# A nanobody against an S1 motif domain-containing protein

The starting design is a nanobody (VHH) that sits against a helix, a loop and a strand of its target, an S1 motif domain-containing protein from Pseudonocardiaceae. Structures and binding outcomes here are all predictions, with no laboratory measurement behind them.

Target: MSPTENWREFVVAHADGGVLDGVVTRVLPFGAFVEVAPGMEGLLPTVGGTGPFAAGAAVAVRLDKLDVQNRRFSLTLA

Starting design: QVQLVESGGALVQPGGSLRLSCAASGFTVRSYTMRWYRQAPGKEREWVAGMLRDTDITSYEDSVKGRFTISRDDARNTVYLQMNSLKPEDTAVYYCNVRLSRHYWGQGTQVTVSS

Modelled complex:
Amino acid sequence: MSPTENWREFVVAHADGGVLDGVVTRVLPFGAFVEVAPGMEGLLPTVGGTGPFAAGAAVAVRLDKLDVQNRRFSLTLA
Amino acid sequence: QVQLVESGGALVQPGGSLRLSCAASGFTVRSYTMRWYRQAPGKEREWVAGMLRDTDITSYEDSVKGRFTISRDDARNTVYLQMNSLKPEDTAVYYCNVRLSRHYWGQGTQVTVSS
């Protein structure tokens, strides 16, 4: 299955869906990247000074906004 | 109140076609990812098809690709599953699903494919 098809399948399965178990892969001043499935990474932005995250930390998240053109998505804390 | 009501299930012969409907109330179907699931006797409920919120992007379980089509009628607040080239393996209760604060399901509609 192509990377584009994998992305589509993932977002259709989870777009307004339930809690995903993610792992923080990289911490940024404005949030963190979180891997929620193999090859599926999203941005978890800092909200109201919420933070900090640590690389390797487990977080519970949900899909939030989708960028279909660039095959990206953001996350919110569950 | 959020409600989903499936209809259109029937007994059909192999190779036949059916169109299932999922009439929704209490929310706008275009604003949420809408999904079809099915459950055969003695098996777990399995995902069949979905249509991504705010788009026309669809995805299908491998065994139904090319035979089933999910669609959405925003004016009627209804989601459809067109099922073509039906096989005995497609026999199941079909459920419409949406997730808001929690998952909502209809009561299901029975599809039976038998000669």
């Amino acid at each position: 299955m192509s990377p584009t098809e994998n992305w589509r399948e993932f977002v259709v399965a989870h777009a307004d869906g339930g809690v995903l178990d993610g792992v923080v892969t990289r911490v940024l001043p404005f949030g963190a990247f979180v891997e929620v499935a193999p090859g599926m990474e999203g941005l978890l932005p800092t909200v109201g000074g919420t933070g900090p995250f640590a690389a390797g930390a487990a977080v519970a998240v949900r899909l939030d906004k989708l960028d279909v053109q660039n095959r990206r998505f953001s996350l919110t804390l569950a | 109140q959020v409600q989903l009501v499936e209809s259109g299930g029937a007994l059909v012969q192999p190779g036949g076609s059916l169109r299932l409907s999922c009439a929704a109330s209490g929310f706008t179907v275009r604003s949420y990812t809408m999904r079809w699931y099915r459950q055969a006797p003695g098996k777990e409920r399995e995902w069949v098809a979905g249509m991504l919120r705010d788009t026309d992007i669809t995805s299908y379980e491998d065994s139904v690709k090319g035979r089933f089509t999910i669609s959405r009628d925003d004016a009627r607040n209804t989601v459809y599953l067109q099922m073509n080239s039906l096989k005995p393996e497609d026999t199941a209760v079909y459920y419409c699903n949406v997730r808001l604060s929690r998952h909502y399901w209809g009561q299901g509609t029975q599809v039976t494919v038998s000669s």

Numbering is sequential along each chain, not by an antibody scheme. In the binder's CDR1, Y32, T33 and R35 gather around target D16, with R35 forming a salt bridge. In CDR2, L52, I57 and S59 cover a largely hydrophobic patch including target V11, V12, L66 and V68, while R53 hydrogen-bonds to the target backbone. R99 in CDR3 rests on target D16 and G17. In the framework, K65 pairs with target E5, and D62 lies near the like-charged target E9.

Each mutant is built on, and compared with, the best design so far.

## 1. G50N

Problem: What does G50N do in CDR2?

Solution: It is predicted to diminish binding. Glycine only grazes target V12, and the mutant has no reliable pose. There may be little room for a side chain here.

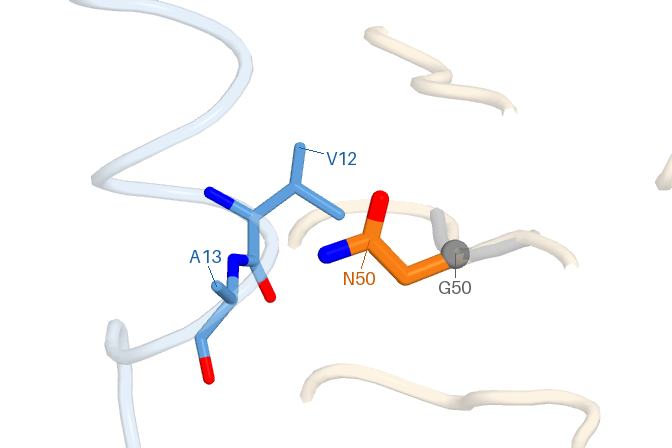
G50N overlaid on the earlier pose near target V12 and A13, with the old side chain gray, the new one orange and target residues blue. Each close-up shows one of several predicted models, with close polar atoms joined by dashes; the discussion ignores those that don't recur across predictions.

## 2. I57Y

Problem: How does an aromatic ring fare in I57Y?

Solution: The replacement is predicted to be harmful. Isoleucine packs against target R8 and V68, whereas the tyrosine mutant cannot be placed confidently. The ring is probably too bulky.

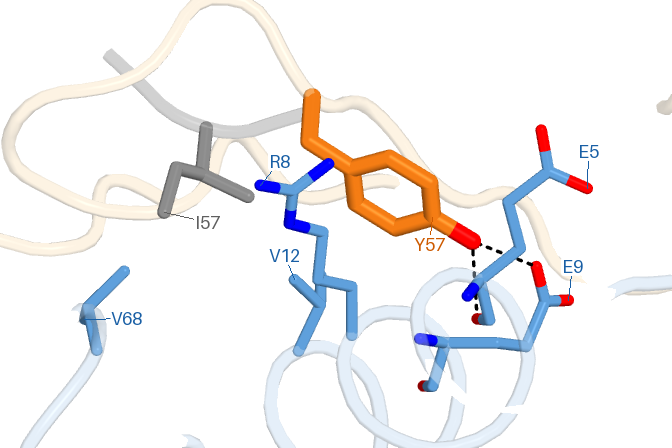
I57Y beside target R8 and V68.

## 3. L52R

Problem: What follows when L52R brings a charge into CDR2?

Solution: A predicted loss. Leucine nestles among target V11, V12 and L66; with arginine, the pose is uncertain. These hydrophobic neighbors likely offer a charge no partner.

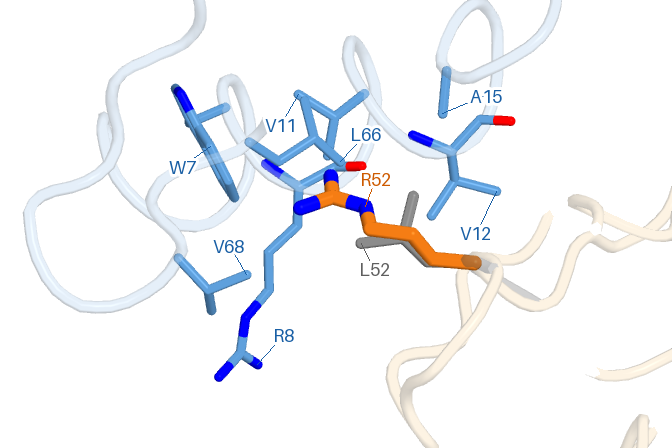
L52R overlaid on the earlier pose, near target V11, V12 and L66.

## 4. L52N

Problem: And L52N, which is polar but uncharged?

Solution: This too is predicted to diminish binding, and no dependable pose emerges. Asparagine is close to leucine in size, which suggests that the target's V11, V12 and L66 need hydrophobic character.

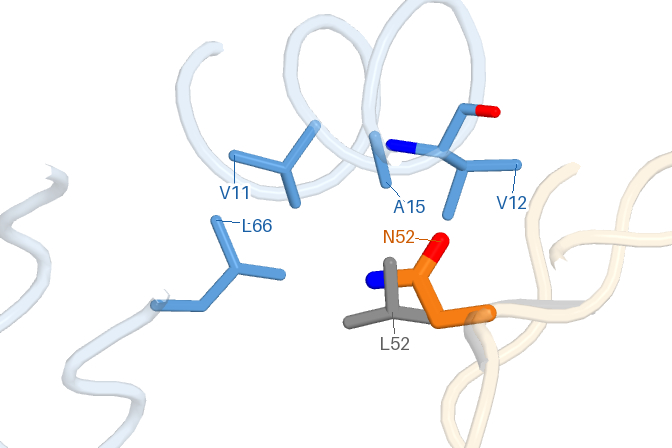
L52N overlaid on the earlier pose, near target V11, V12 and L66.

## 5. T58P and S59R

Problem: How do the neighboring replacements T58P and S59R fare together?

Solution: The pair is predicted to be harmful. T58 brushes target V12, and S59 packs against target E9 and V12; the mutant's placement is unresolved. Proline might distort the backbone or arginine crowd the helix, but their effects cannot be separated.

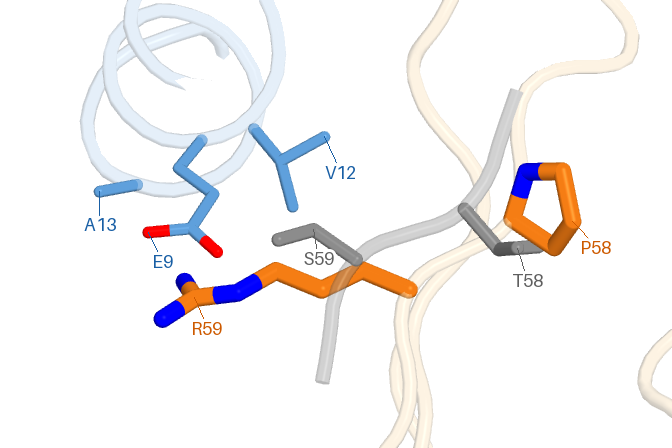
T58P and S59R near target E9, V12 and A13.

## 6. T58S and R99Y

Problem: What comes of combining T58S in CDR2 with R99Y in CDR3?

Solution: The combination is predicted to be harmless, though no improvement, and is not kept. T58 scarcely meets the target. R99 hydrogen-bonds to target G17 but lies near the like-charged target R62, so tyrosine might trade a bond for less repulsion. Without a trustworthy pose, that remains a guess.

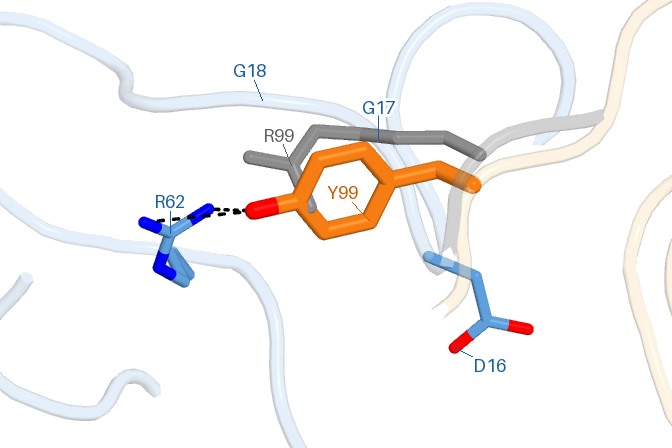
R99Y near target D16, G17 and R62.

## 7. R53G

Problem: What happens when R53G removes a CDR2 side chain?

Solution: The result is a predicted loss. Arginine hydrogen-bonds to the backbone of target D64, and the glycine mutant finds no convincing pose. It plausibly lacks an anchor on the strand.

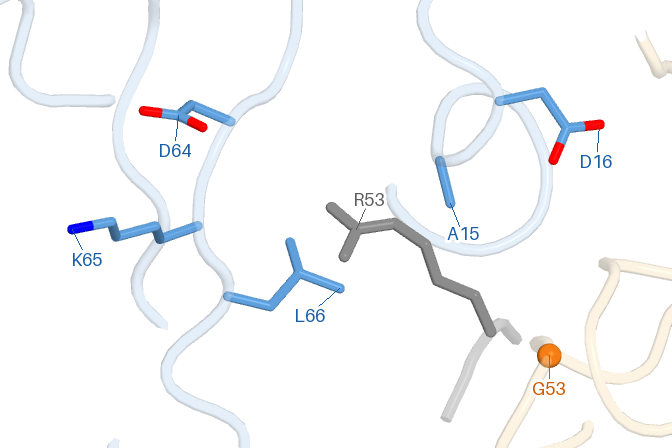
R53G near target D16, D64 and L66.

## 8. R35K

Problem: Does exchanging one positive residue for another, R35K in CDR1, matter?

Solution: It is predicted to boost binding greatly, and the mutant becomes the best design so far. Arginine hydrogen-bonds to the backbone of target V12 and A13. Lysine keeps the A13 bond, packs against that residue and preserves the salt bridge to target D16, although binder T33 loses a hydrogen bond to D16. With fewer bonds overall, the likely explanation is that the compact amine fits the helix end better.

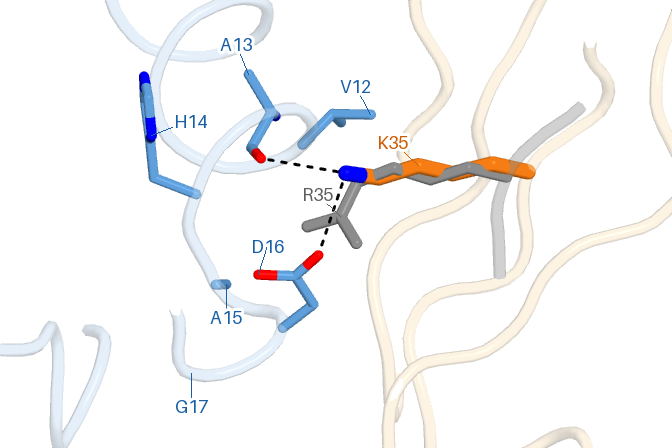
R35K beside target V12, A13 and D16.

## 9. T55P

Problem: What does proline do to CDR2 in T55P?

Solution: It is predicted to be very harmful. Threonine only skims target V68, yet the mutant cannot be positioned reliably. Proline restricts the backbone and may reshape the loop.

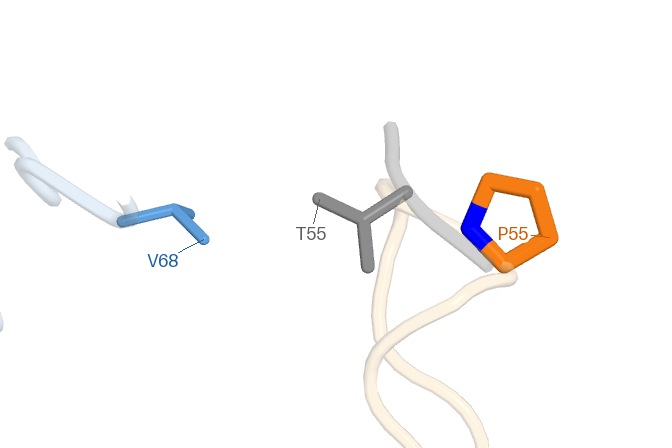
T55P overlaid on the earlier pose, near target V68.

## 10. T33L

Problem: How does CDR1 respond to T33L?

Solution: With a large predicted loss. Threonine fits against target V12 and D16, while leucine leaves the pose in doubt. A bigger, wholly hydrophobic side chain probably sits badly beside the aspartate.

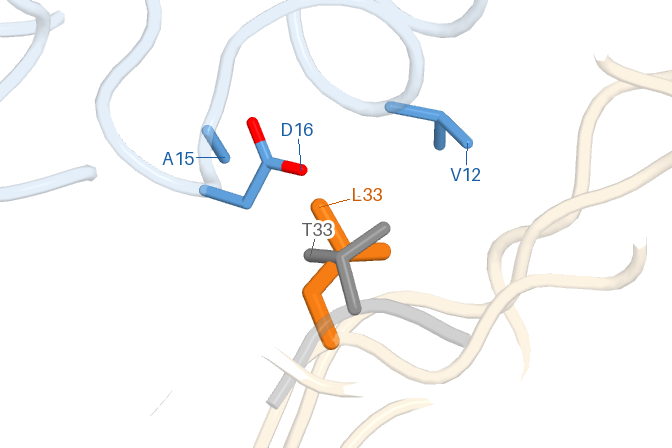
T33L near target V12, A15 and D16.

## 11. I57V

Problem: What is the effect of trimming one carbon with I57V?

Solution: It is predicted to be helpful, and joins K35 in the best design so far. Valine packs against target R8 and V68 just as isoleucine does, so the contacts do not explain the gain. Alongside the tyrosine result, it suggests a preference for small size.

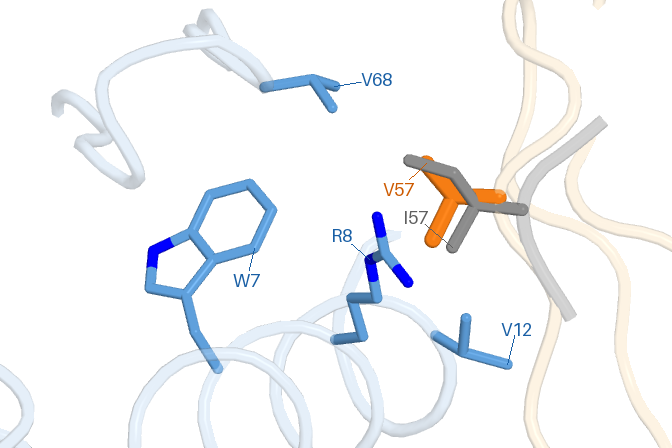
I57V beside target R8 and V68.

## 12. G50L

Problem: How does a hydrophobic side chain fare in G50L?

Solution: It is predicted to diminish binding sharply. Leucine packs against target V12, which glycine only grazes, and binder T33, L52 and R53 gain contacts. However, K35 loses its hydrogen bond to target A13, and S59 leaves target V12. The added bulk seems to shift the binder.

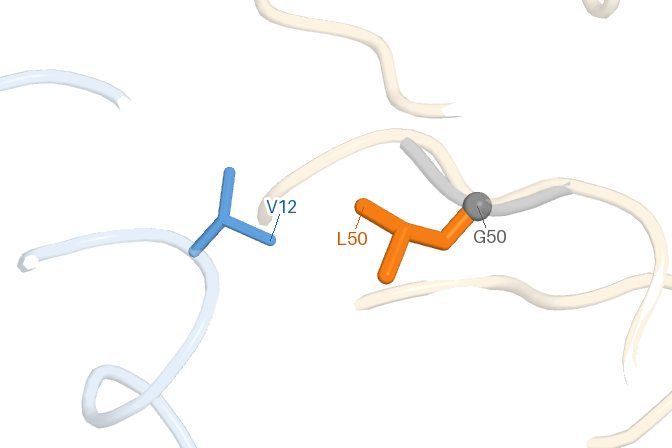
G50L near target V12, with the earlier binder overlaid on the new pose.

## 13. R99E

Problem: What does reversing a CDR3 charge with R99E achieve?

Solution: A predicted loss. Arginine packs against target D16 despite the nearby target R62; glutamate makes only glancing contact with the target's D16–G18 loop. Binder T33 and R53 gain bonds to D16, but K35 loses its salt bridge there. Placing another acid beside D16 may disturb that pairing.

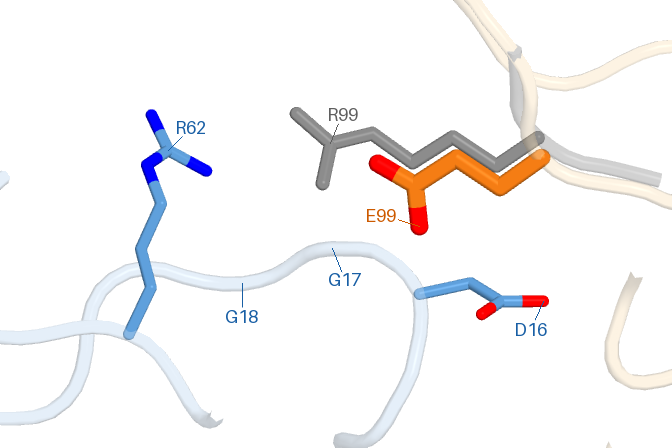
R99E near target D16, G17, G18 and R62.

## 14. R53Y

Problem: What changes with R53Y in CDR2?

Solution: Binding is predicted to diminish. Arginine now hydrogen-bonds to the backbone of target A15 and D64. Tyrosine instead packs against target A15 and L66, and binder L52 slips off target V12. As with glycine, the missing hydrogen bonding probably matters.

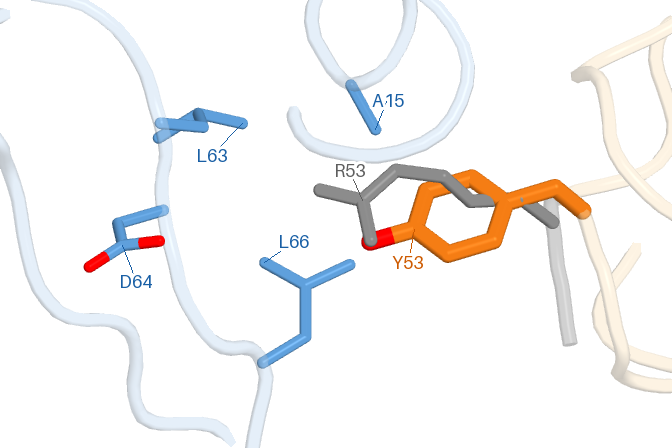
R53Y near target A15, D64 and L66.

## 15. S59M

Problem: How does a longer side chain fare in S59M?

Solution: A large predicted loss follows. Serine lies against target V12, and methionine yields no credible pose. It may be too long to fit against the helix.

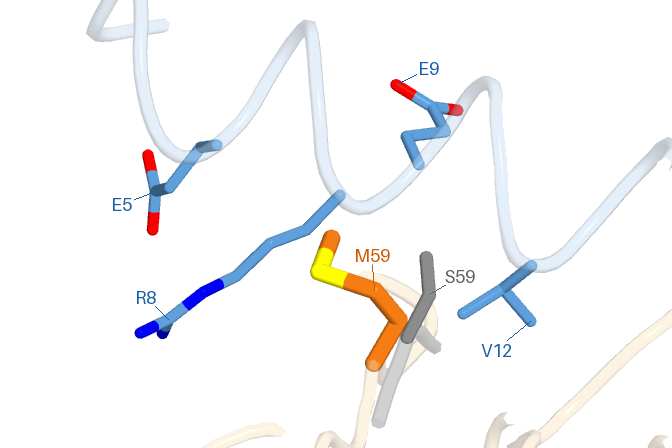
S59M near target R8, E9 and V12.

## 16. S59G

Problem: And going smaller, with S59G?

Solution: This is also predicted to be very harmful. Serine's packing on target V12 gives way to faint contact with target E9 and V12, although binder K35 gains packing on target A13. The position seems to need a side chain, but a small one.

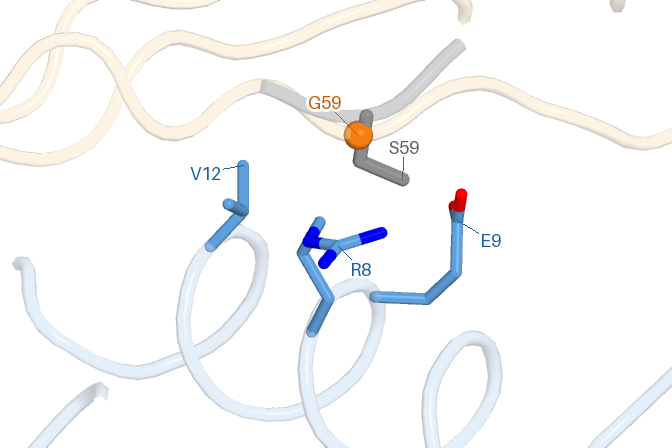
S59G near target R8, E9 and V12.

## 17. K35R and S101G

Problem: What happens when K35R accompanies S101G in CDR3?

Solution: Together they are predicted to diminish binding greatly. Arginine hydrogen-bonds to the backbone of target V12, A13 and A15 but lacks lysine's salt bridge to target D16. Binder T33 and R53 bond to D16 instead, and R53 releases A15. Neither residue at binder position 101 steadily touches the target. Mutant 8 points to arginine as the likelier cause, though glycine may contribute.

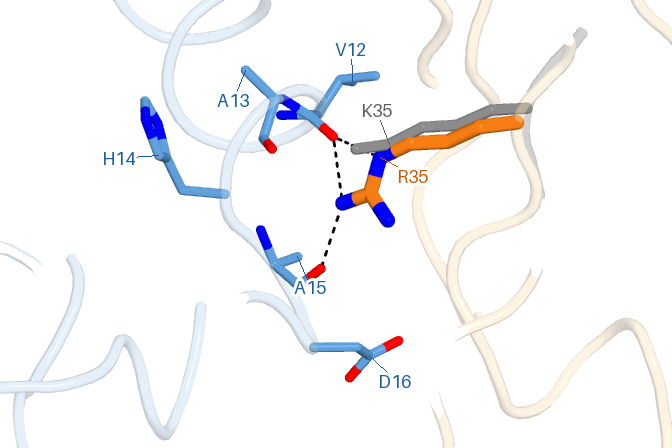
K35R beside target V12, A13, A15 and D16.

## 18. G50E

Problem: What does an acid do in G50E?

Solution: It is predicted to be very harmful. Where glycine just meets target V12, glutamate would put bulk and charge beside a hydrophobic residue, and no firm pose results. Crowding would fit asparagine, leucine and glutamate alike.

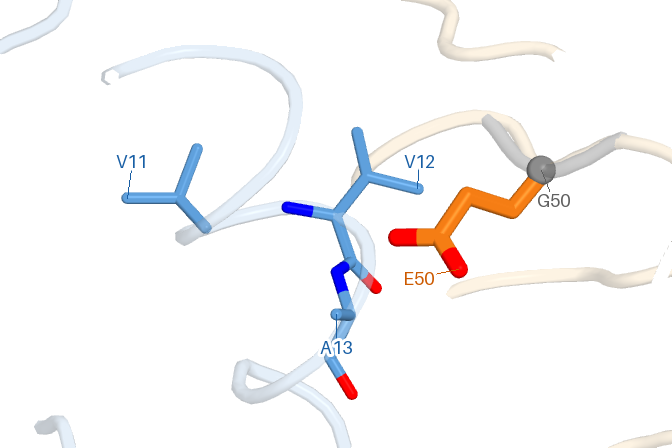
G50E overlaid on the earlier pose, near target V11, V12 and A13.

## 19. T55S and L100I

Problem: How do T55S in CDR2 and L100I in CDR3 fare together?

Solution: They bring a predicted gain, and both are kept. Serine gives up threonine's light touch on target V68, and binder position 100 has no steady target contact before or after. The contacts do not explain the gain, and neither replacement can be credited alone.

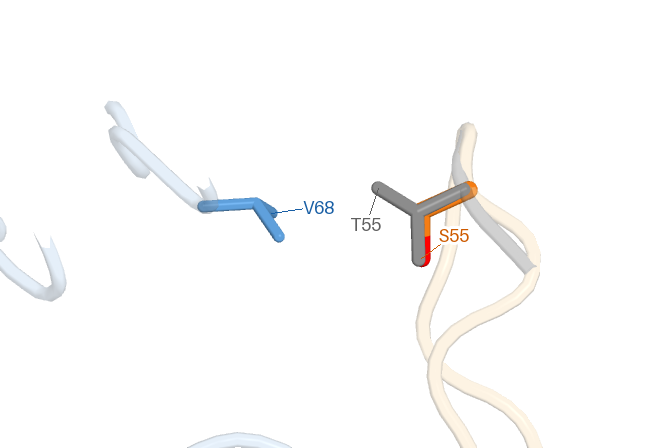
T55S near target V68.

## The final design

The best design overall carries R35K, T55S, I57V and L100I. It has a confidently modelled interface and is predicted to bind far better than the start.

Final design: QVQLVESGGALVQPGGSLRLSCAASGFTVRSYTMKWYRQAPGKEREWVAGMLRDSDVTSYEDSVKGRFTISRDDARNTVYLQMNSLKPEDTAVYYCNVRISRHYWGQGTQVTVSS

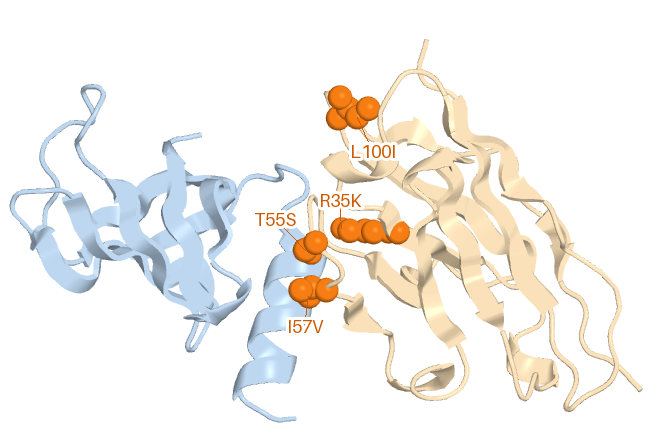
The final complex, with the target pale blue, the binder pale orange and side chains that differ from the start as orange spheres.

## What this target wants

The predictions favor lysine at binder position 35, bonding to the backbone of target A13 and pairing with target D16. They favor hydrophobic leucine at 52 against target V11, V12 and L66, compact valine at 57 against target R8 and V68, and small serine at 59 against target V12. Arginine at 53 supplies hydrogen bonds to the backbone of target A15 and D64. Binder K65 pairs with target E5 and R99 rests on target D16, though K65 is untested and R99 may be replaceable.

The predictions argue against adding a side chain at binder position 50, polarity at 52, bulk at 33, 57 or 59, glycine at 53 or 59, proline at 55 and an acid at 99. Extra contacts alone are a poor guide: conservative replacements that preserve the close fit around target V12 and the lysine's pairing with D16 give the best predicted binding.